A single arginine carries the only charged side chain in an otherwise aliphatic and polar patch on a DUF4280 domain-containing protein from Actinomycetes, the target of this nanobody. All structures and binding outcomes here are computed, and none was measured in an experiment.

Target sequence: MPAVLTTGASIGCGHGGTVRLQPGQRTALVAGAAVLARGDLEGKPITNCGQTGPGFVPCTLVASVTGGASVTLRVGGRPALLATVTGLTNGNPPGVLTVLDPGQTSLSAT

Starting nanobody: EVQLVESGGGLVQPGRSLTLSCAASGFTFRNAPMGWYRQAPGKQRELVALIRDGIIYYADSVKGRFTISRDNAKNSIYLQMNSLRPEDTALYYCAKSDETISWDLLAEFAYWGQGTQVTVSS

Folding the sequences together gives this model.
Amino acid sequence: MPAVLTTGASIGCGHGGTVRLQPGQRTALVAGAAVLARGDLEGKPITNCGQTGPGFVPCTLVASVTGGASVTLRVGGRPALLATVTGLTNGNPPGVLTVLDPGQTSLSAT
Amino acid sequence: EVQLVESGGGLVQPGRSLTLSCAASGFTFRNAPMGWYRQAPGKQRELVALIRDGIIYYADSVKGRFTISRDNAKNSIYLQMNSLRPEDTALYYCAKSDETISWDLLAEFAYWGQGTQVTVSS
């Protein structure tokens, strides 16, 4: 079962950039970090994307989340996000979201 | 009437393993949210592990060493405890929550048994 994502996670763009996480809720915590839920990644800034040079546009924000929402766990009425999260950035070519570290391994869900 | 009966506790040396069992009756067992708590002398009761349909939780102090499981055919849950340490010494309780459960309520269980003692000592 995949780990549940929290604000303690590291999520990358696939080009060396990282997503700046903020909680959409603060009542469900794991190890002191808020659980991420559907809607919490879209529009979040990406820093340090290495996709530069002529013809490229670096990733600066999360454009869409395309998968990895739990079907069993809800927080604040929204599905929790899992380490299987997938999504695209605003880069060109677009980055693909990659979970580098879920931030905790105590809580898992489908 | 909800009944939860723990077994499998004992005295073991550090680094050894034990399996705790909890036999449940008096409710529809399949997919019921259940878990293990423990209480050491002078300490507050803490949630050790929880299992429900599609969700598993472990406390940080036991993750990687303990495994919770469920057998619906035997109306039982189990706690496999490996690499036991003296700080795992406690009275271990099987617990069941009410039928309506959210993440915010996972730490609040309504029913539990008498407990089984685990003592880790040379």

Residues are numbered sequentially along each chain, not by an antibody scheme. At the start, the binder's CDR2 loop runs alongside the target's last strand, with binder Gly54, Ile56 and Tyr58 pairing backbone to backbone with target Thr110, Ser108 and Ser106, respectively. Each round mutates the current lead, the best design so far, and is judged against it.

What does S102I do in the binder's CDR3 loop, where Ser102 has no lasting contact with the target?

Result: Computed binding goes down. The variant has no reliable placement on the target, and the contacts do not explain the loss.

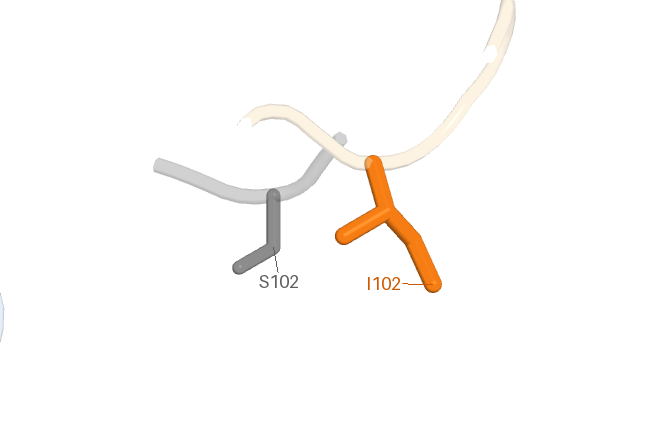
S102I, with the old side chain gray and the new one orange; target residues, blue when shown, are too distant to appear. In every panel, a dashed line is a polar contact in that particular model; a bond that most other predictions lack is treated as absent in the text.

Binder Trp103, also in CDR3, rests against target Ala28, Val30 and Leu107. How does W103K fare?

Result: It is predicted to bind far worse, and its position on the target is uncertain. A charged lysine probably suits these nonpolar neighbours poorly.

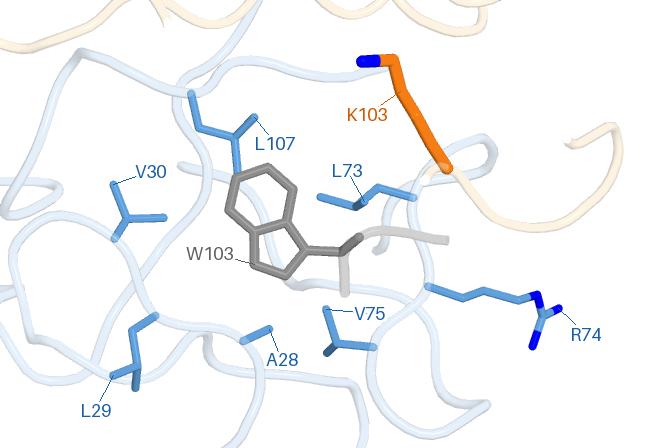
W103K overlaid on the earlier pose, near target Ala28, Val30, Leu73 and Leu107.

What about W103R, which offers those same target residues a flat guanidinium group in place of the indole?

Result: This too underperforms badly in silico, with no clear binding mode. Together with lysine, it suggests that positive charge is unwelcome here.

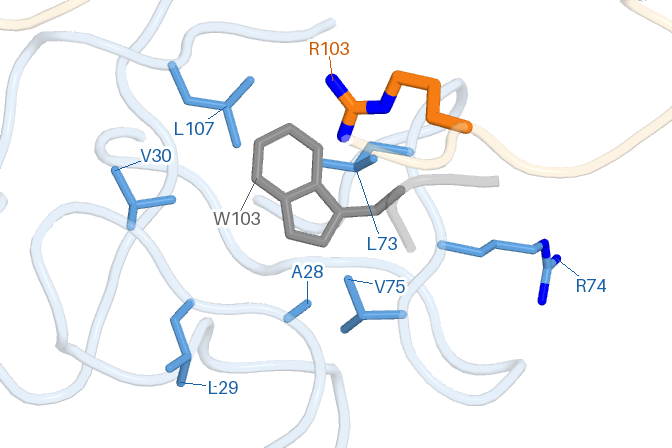
W103R overlaid on the earlier pose, near target Ala28, Val30, Arg74 and Leu107.

Binder Asp53 in CDR2 only grazes target Thr72. What follows from D53Y?

Result: The mutation is predicted to be harmful. No dependable complex emerges, and so faint an original contact says little about why.

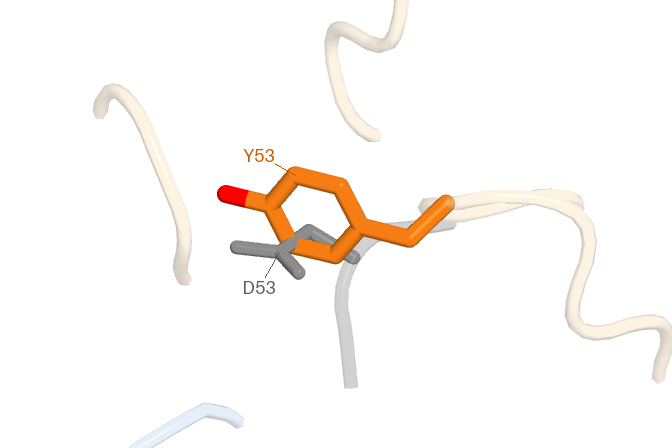
D53Y, with no target residue near enough to draw.

How does D104Y affect CDR3, where binder Asp104 lightly brushes target Thr27 and Ala28?

Result: The variant is predicted to bind worse and cannot be placed with confidence. Either the added bulk or the missing carboxylate could be responsible.

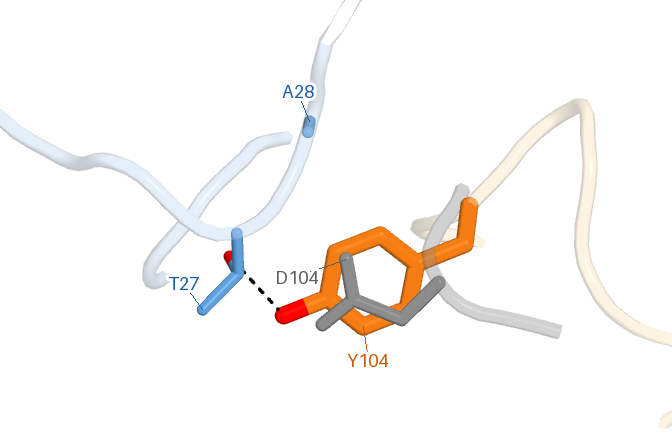
D104Y beside target Thr27 and Ala28.

Binder Tyr57 lies against target Ser106 and Leu107. What happens with Y57Q?

Result: Computed binding goes down sharply, leaving no well-defined pose. A flexible, polar glutamine probably cannot cover the target leucine as a broad ring does.

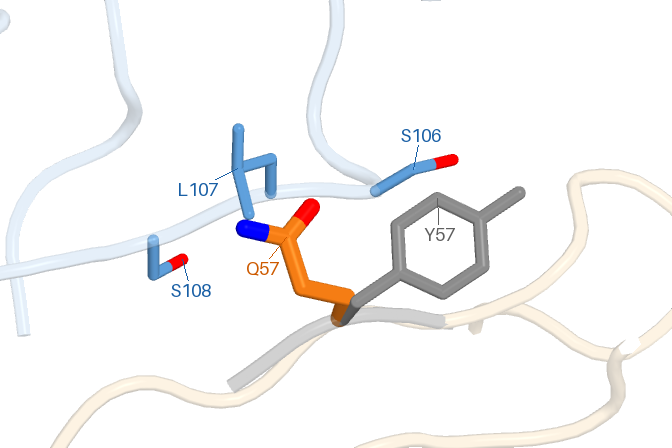
Y57Q overlaid on the earlier pose, with target Ser106, Leu107 and Ser108.

And Y57E, which trades the same ring on target Ser106 and Leu107 for an acid?

Result: It is predicted to be very harmful, again without a trustworthy pose. Since neutral glutamine also does badly, losing the ring is a likelier cause than gaining a charge.

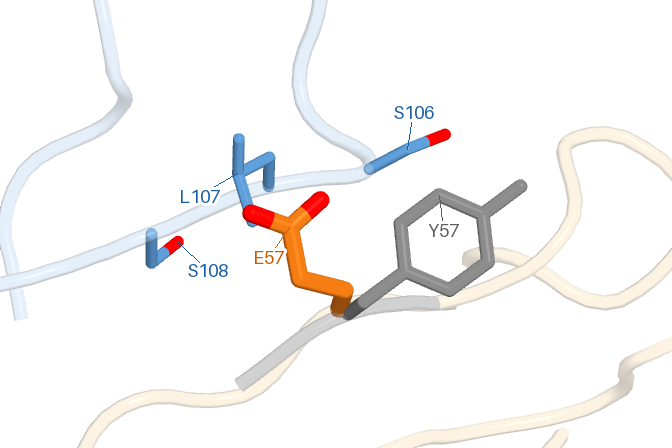
Y57E overlaid on the earlier pose, with target Ser106, Leu107 and Ser108.

The backbone of binder Gly54 hydrogen-bonds to target Thr72 and Thr110. What does adding a methyl group through G54A do?

Result: The variant underperforms by a wide margin in silico, and its docking is unresolved. These bonds may need a close approach or a backbone shape that glycine best allows.

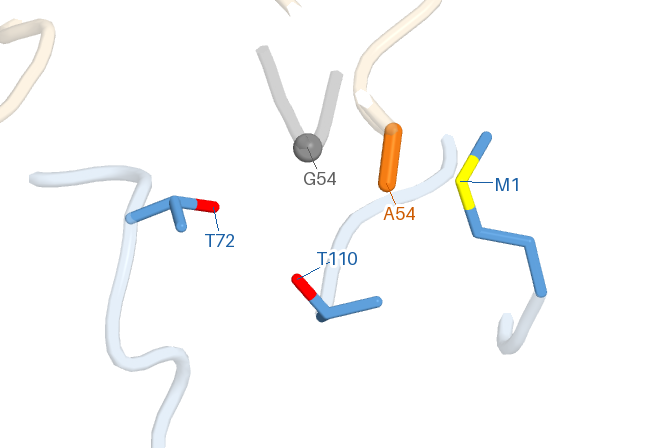
G54A among target Met1, Thr72 and Thr110.

What if W103V puts a small, branched hydrocarbon where the binder's tryptophan meets target Ala28, Val30 and Leu107?

Result: It is predicted to be harmless but brings no gain, so the starting design remains the current lead. Binder Val103 just skims target Ala28. The large ring seems dispensable when its replacement is nonpolar.

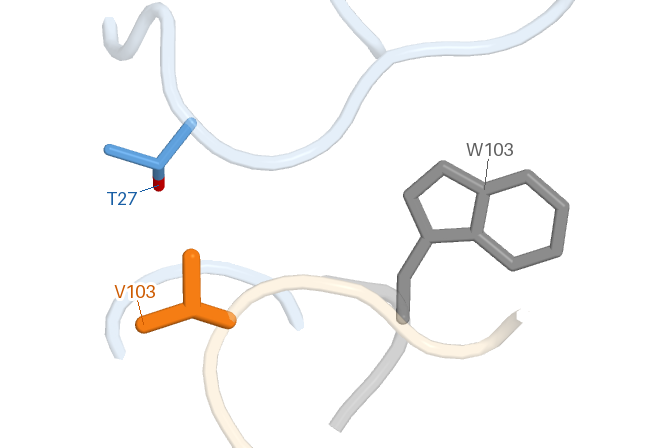
W103V near target Thr27, with the old binder overlaid on the new pose.

How does D104S compare, placing a small hydroxyl side chain at the binder's glancing contact with target Thr27 and Ala28?

Result: Computed binding goes down, with no convincing arrangement of the pair. Small serine and large tyrosine both lose ground, which suggests that the aspartate itself contributes, though its contacts do not show how.

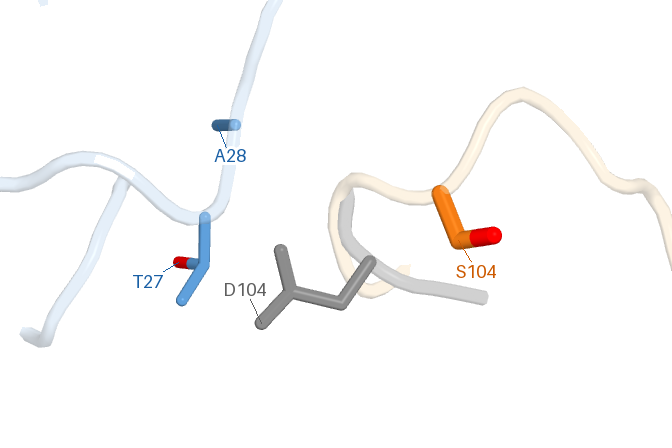
D104S beside target Thr27 and Ala28.

Binder Ile55 nestles against target Thr72 and Leu73. What is the effect of swapping it for its isomer, I55L?

Result: The leucine variant is predicted to bind worse, and its contacts cannot be assigned reliably. Isoleucine branches next to the backbone, which may better suit this extended stretch and its packing.

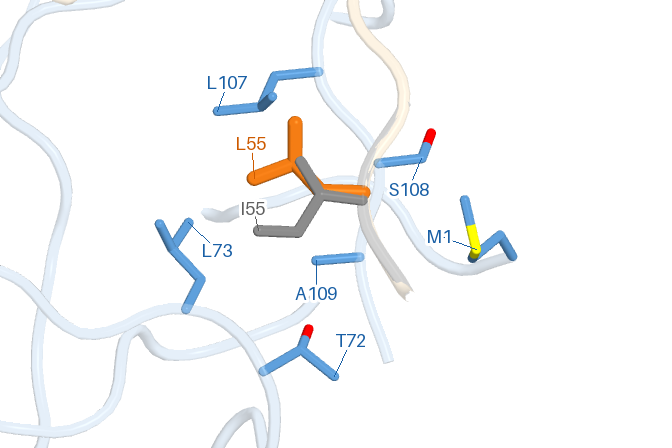
I55L with surrounding target residues, including Thr72, Leu73 and Leu107.

What does G54V do at the binder glycine that bonds to target Thr72 and Thr110?

Result: It underperforms in silico and has no settled pose. Crowding or backbone strain is again plausible, although that does not explain why the loss is milder than with alanine.

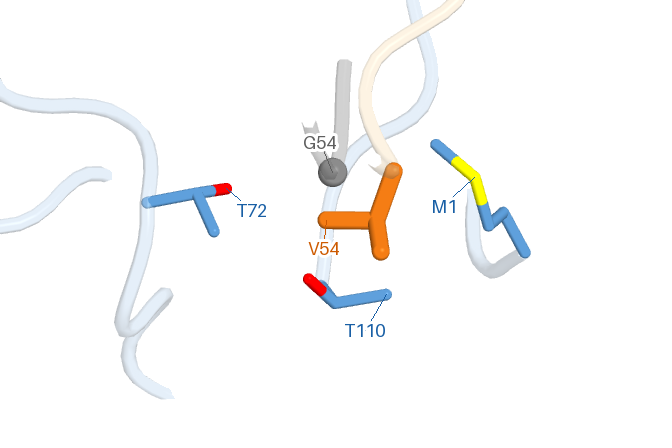
G54V overlaid on the earlier pose, with target Met1, Thr72 and Thr110.

What comes of W103F, a smaller aromatic ring at the binder position touching target Ala28, Val30 and Leu107?

Result: Computed binding goes up greatly, and this variant becomes the current lead. Binder Phe103 trades the old packing for backbone hydrogen bonds to the backbones of target Thr72 and Arg74. Binder Ser102 now leans on target Thr72, and binder Asp104 forms a salt bridge with target Arg74. Phenylalanine apparently lets CDR3 settle along this target loop in a way that tryptophan and valine do not.

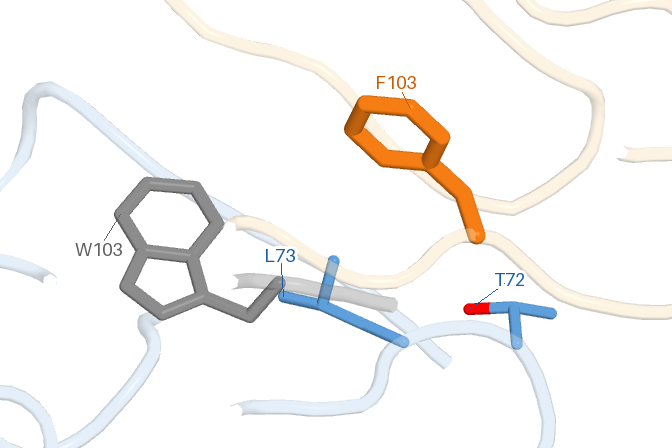
W103F near target Thr72 and Leu73, with the old binder overlaid on the new pose.

With W103F carried forward, how does I101G fare, given that binder Ile101 makes no consistent target contact?

Result: It is predicted to be helpful, making W103F+I101G the current lead. The glycine has no steady contact either, but the backbone of binder Ser102 gains a hydrogen bond to target Arg74. Extra backbone freedom probably helps this neighbour into position.

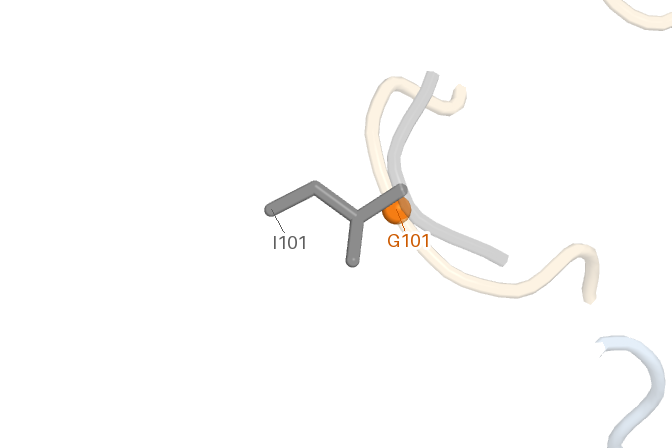
I101G, with no target residue near enough to draw.

Binder Thr100 likewise has no persistent partner on the target. What happens with T100D?

Result: The variant is predicted to bind worse. The aspartate finds no partner, while target Arg74 loses its salt bridges with binder Glu99 and Asp104 and its bond to the backbone of binder Ser102. Another acid in this acidic loop may disturb its shape.

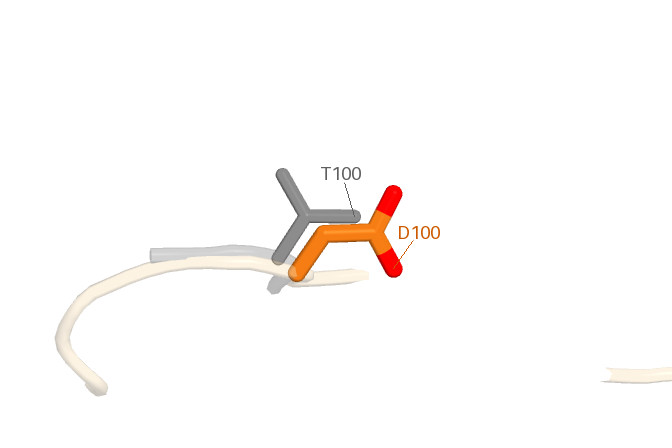
T100D, with no target residue within drawing range.

Binder Glu99 forms a salt bridge with target Arg74. What does the shorter, neutral side chain of E99N do?

Result: Computed binding goes down steeply. Binder Asn99 keeps no regular contact, and binder Ser102 loses its packing against target Thr72 and its hydrogen bonds to target Arg74. The salt bridge probably helps align the arginine and the loop around it.

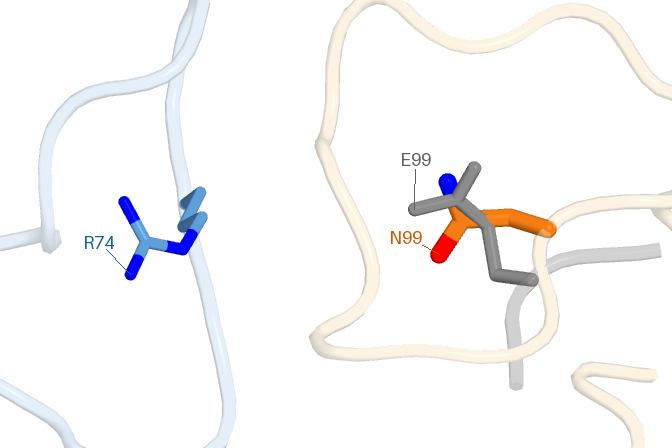
E99N beside target Arg74.

Binder Leu106 sits against target Thr27, Ala28, Val75 and Gly76. How does L106N turn out?

Result: Computed binding is about level, and the current lead keeps its leucine. The asparagine hydrogen-bonds to target Thr27, which may offset the lost packing.

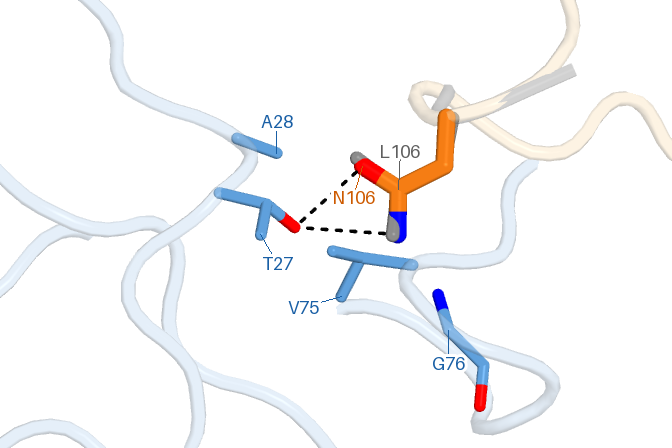
L106N among target Thr27, Ala28, Val75 and Gly76.

In the current lead, binder Gly54 still bonds to target Thr72 and Thr110. What does G54L bring?

Result: It is predicted to bind far worse, with no credible pose. Alanine, valine and leucine all fall short, and the losses do not track size, suggesting a need for glycine itself.

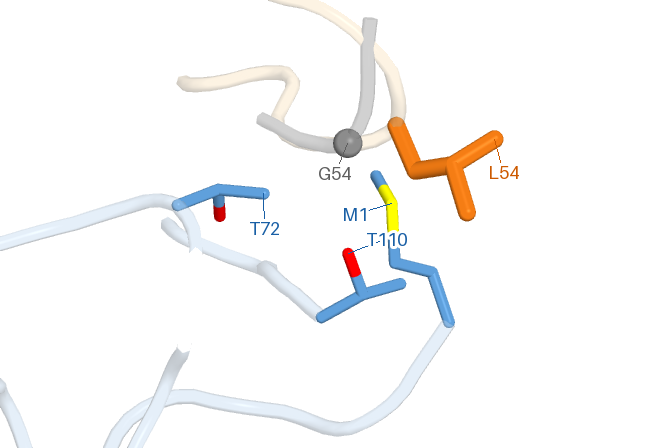
G54L overlaid on the earlier pose, with target Met1, Thr72 and Thr110.

Which design ranks highest overall?

W103F+I101G does. It is predicted to bind far better than the start, with moderate confidence in the modelled interface.

Final sequence: EVQLVESGGGLVQPGRSLTLSCAASGFTFRNAPMGWYRQAPGKQRELVALIRDGIIYYADSVKGRFTISRDNAKNSIYLQMNSLRPEDTALYYCAKSDETGSFDLLAEFAYWGQGTQVTVSS

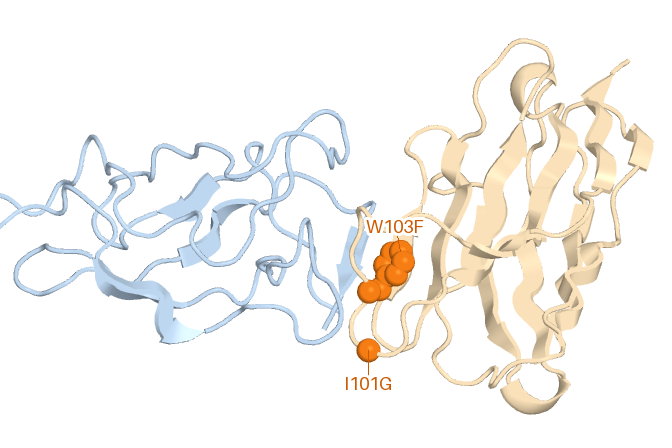
The whole final complex, with the target pale blue, the binder pale orange and the W103F+I101G changes as orange spheres.

What does this target want from a binder?

The predictions favor backbone pairing along two stretches of the target. The first, target Ser106 to Thr110, is met by CDR2. Here the binder does best with glycine at 54, isoleucine at 55 and the ring of Tyr57 against target Leu107. Binder framework residues Asp60 and Lys63 add hydrogen bonds to target Ser106 and Thr105, respectively, though neither was varied.

The second stretch centres on target Arg74 and is met by CDR3. The predictions favor binder Phe103 and Gly101, apparently for the loop shape they allow. Binder Glu99 and Asp104 supply acids for the arginine, Ser102 hydrogen-bonds to it, and Phe103 and Leu105 pair with its backbone. Binder position 106 accepts either leucine packing or an asparagine hydrogen bond.

On the binder, the predictions argue against a side chain at 54, positive charge at 103, a flexible polar residue at 57, removing the acid at 99 and adding one at 100. Near the target's arginine, the placement of negative charge appears to matter more than its amount.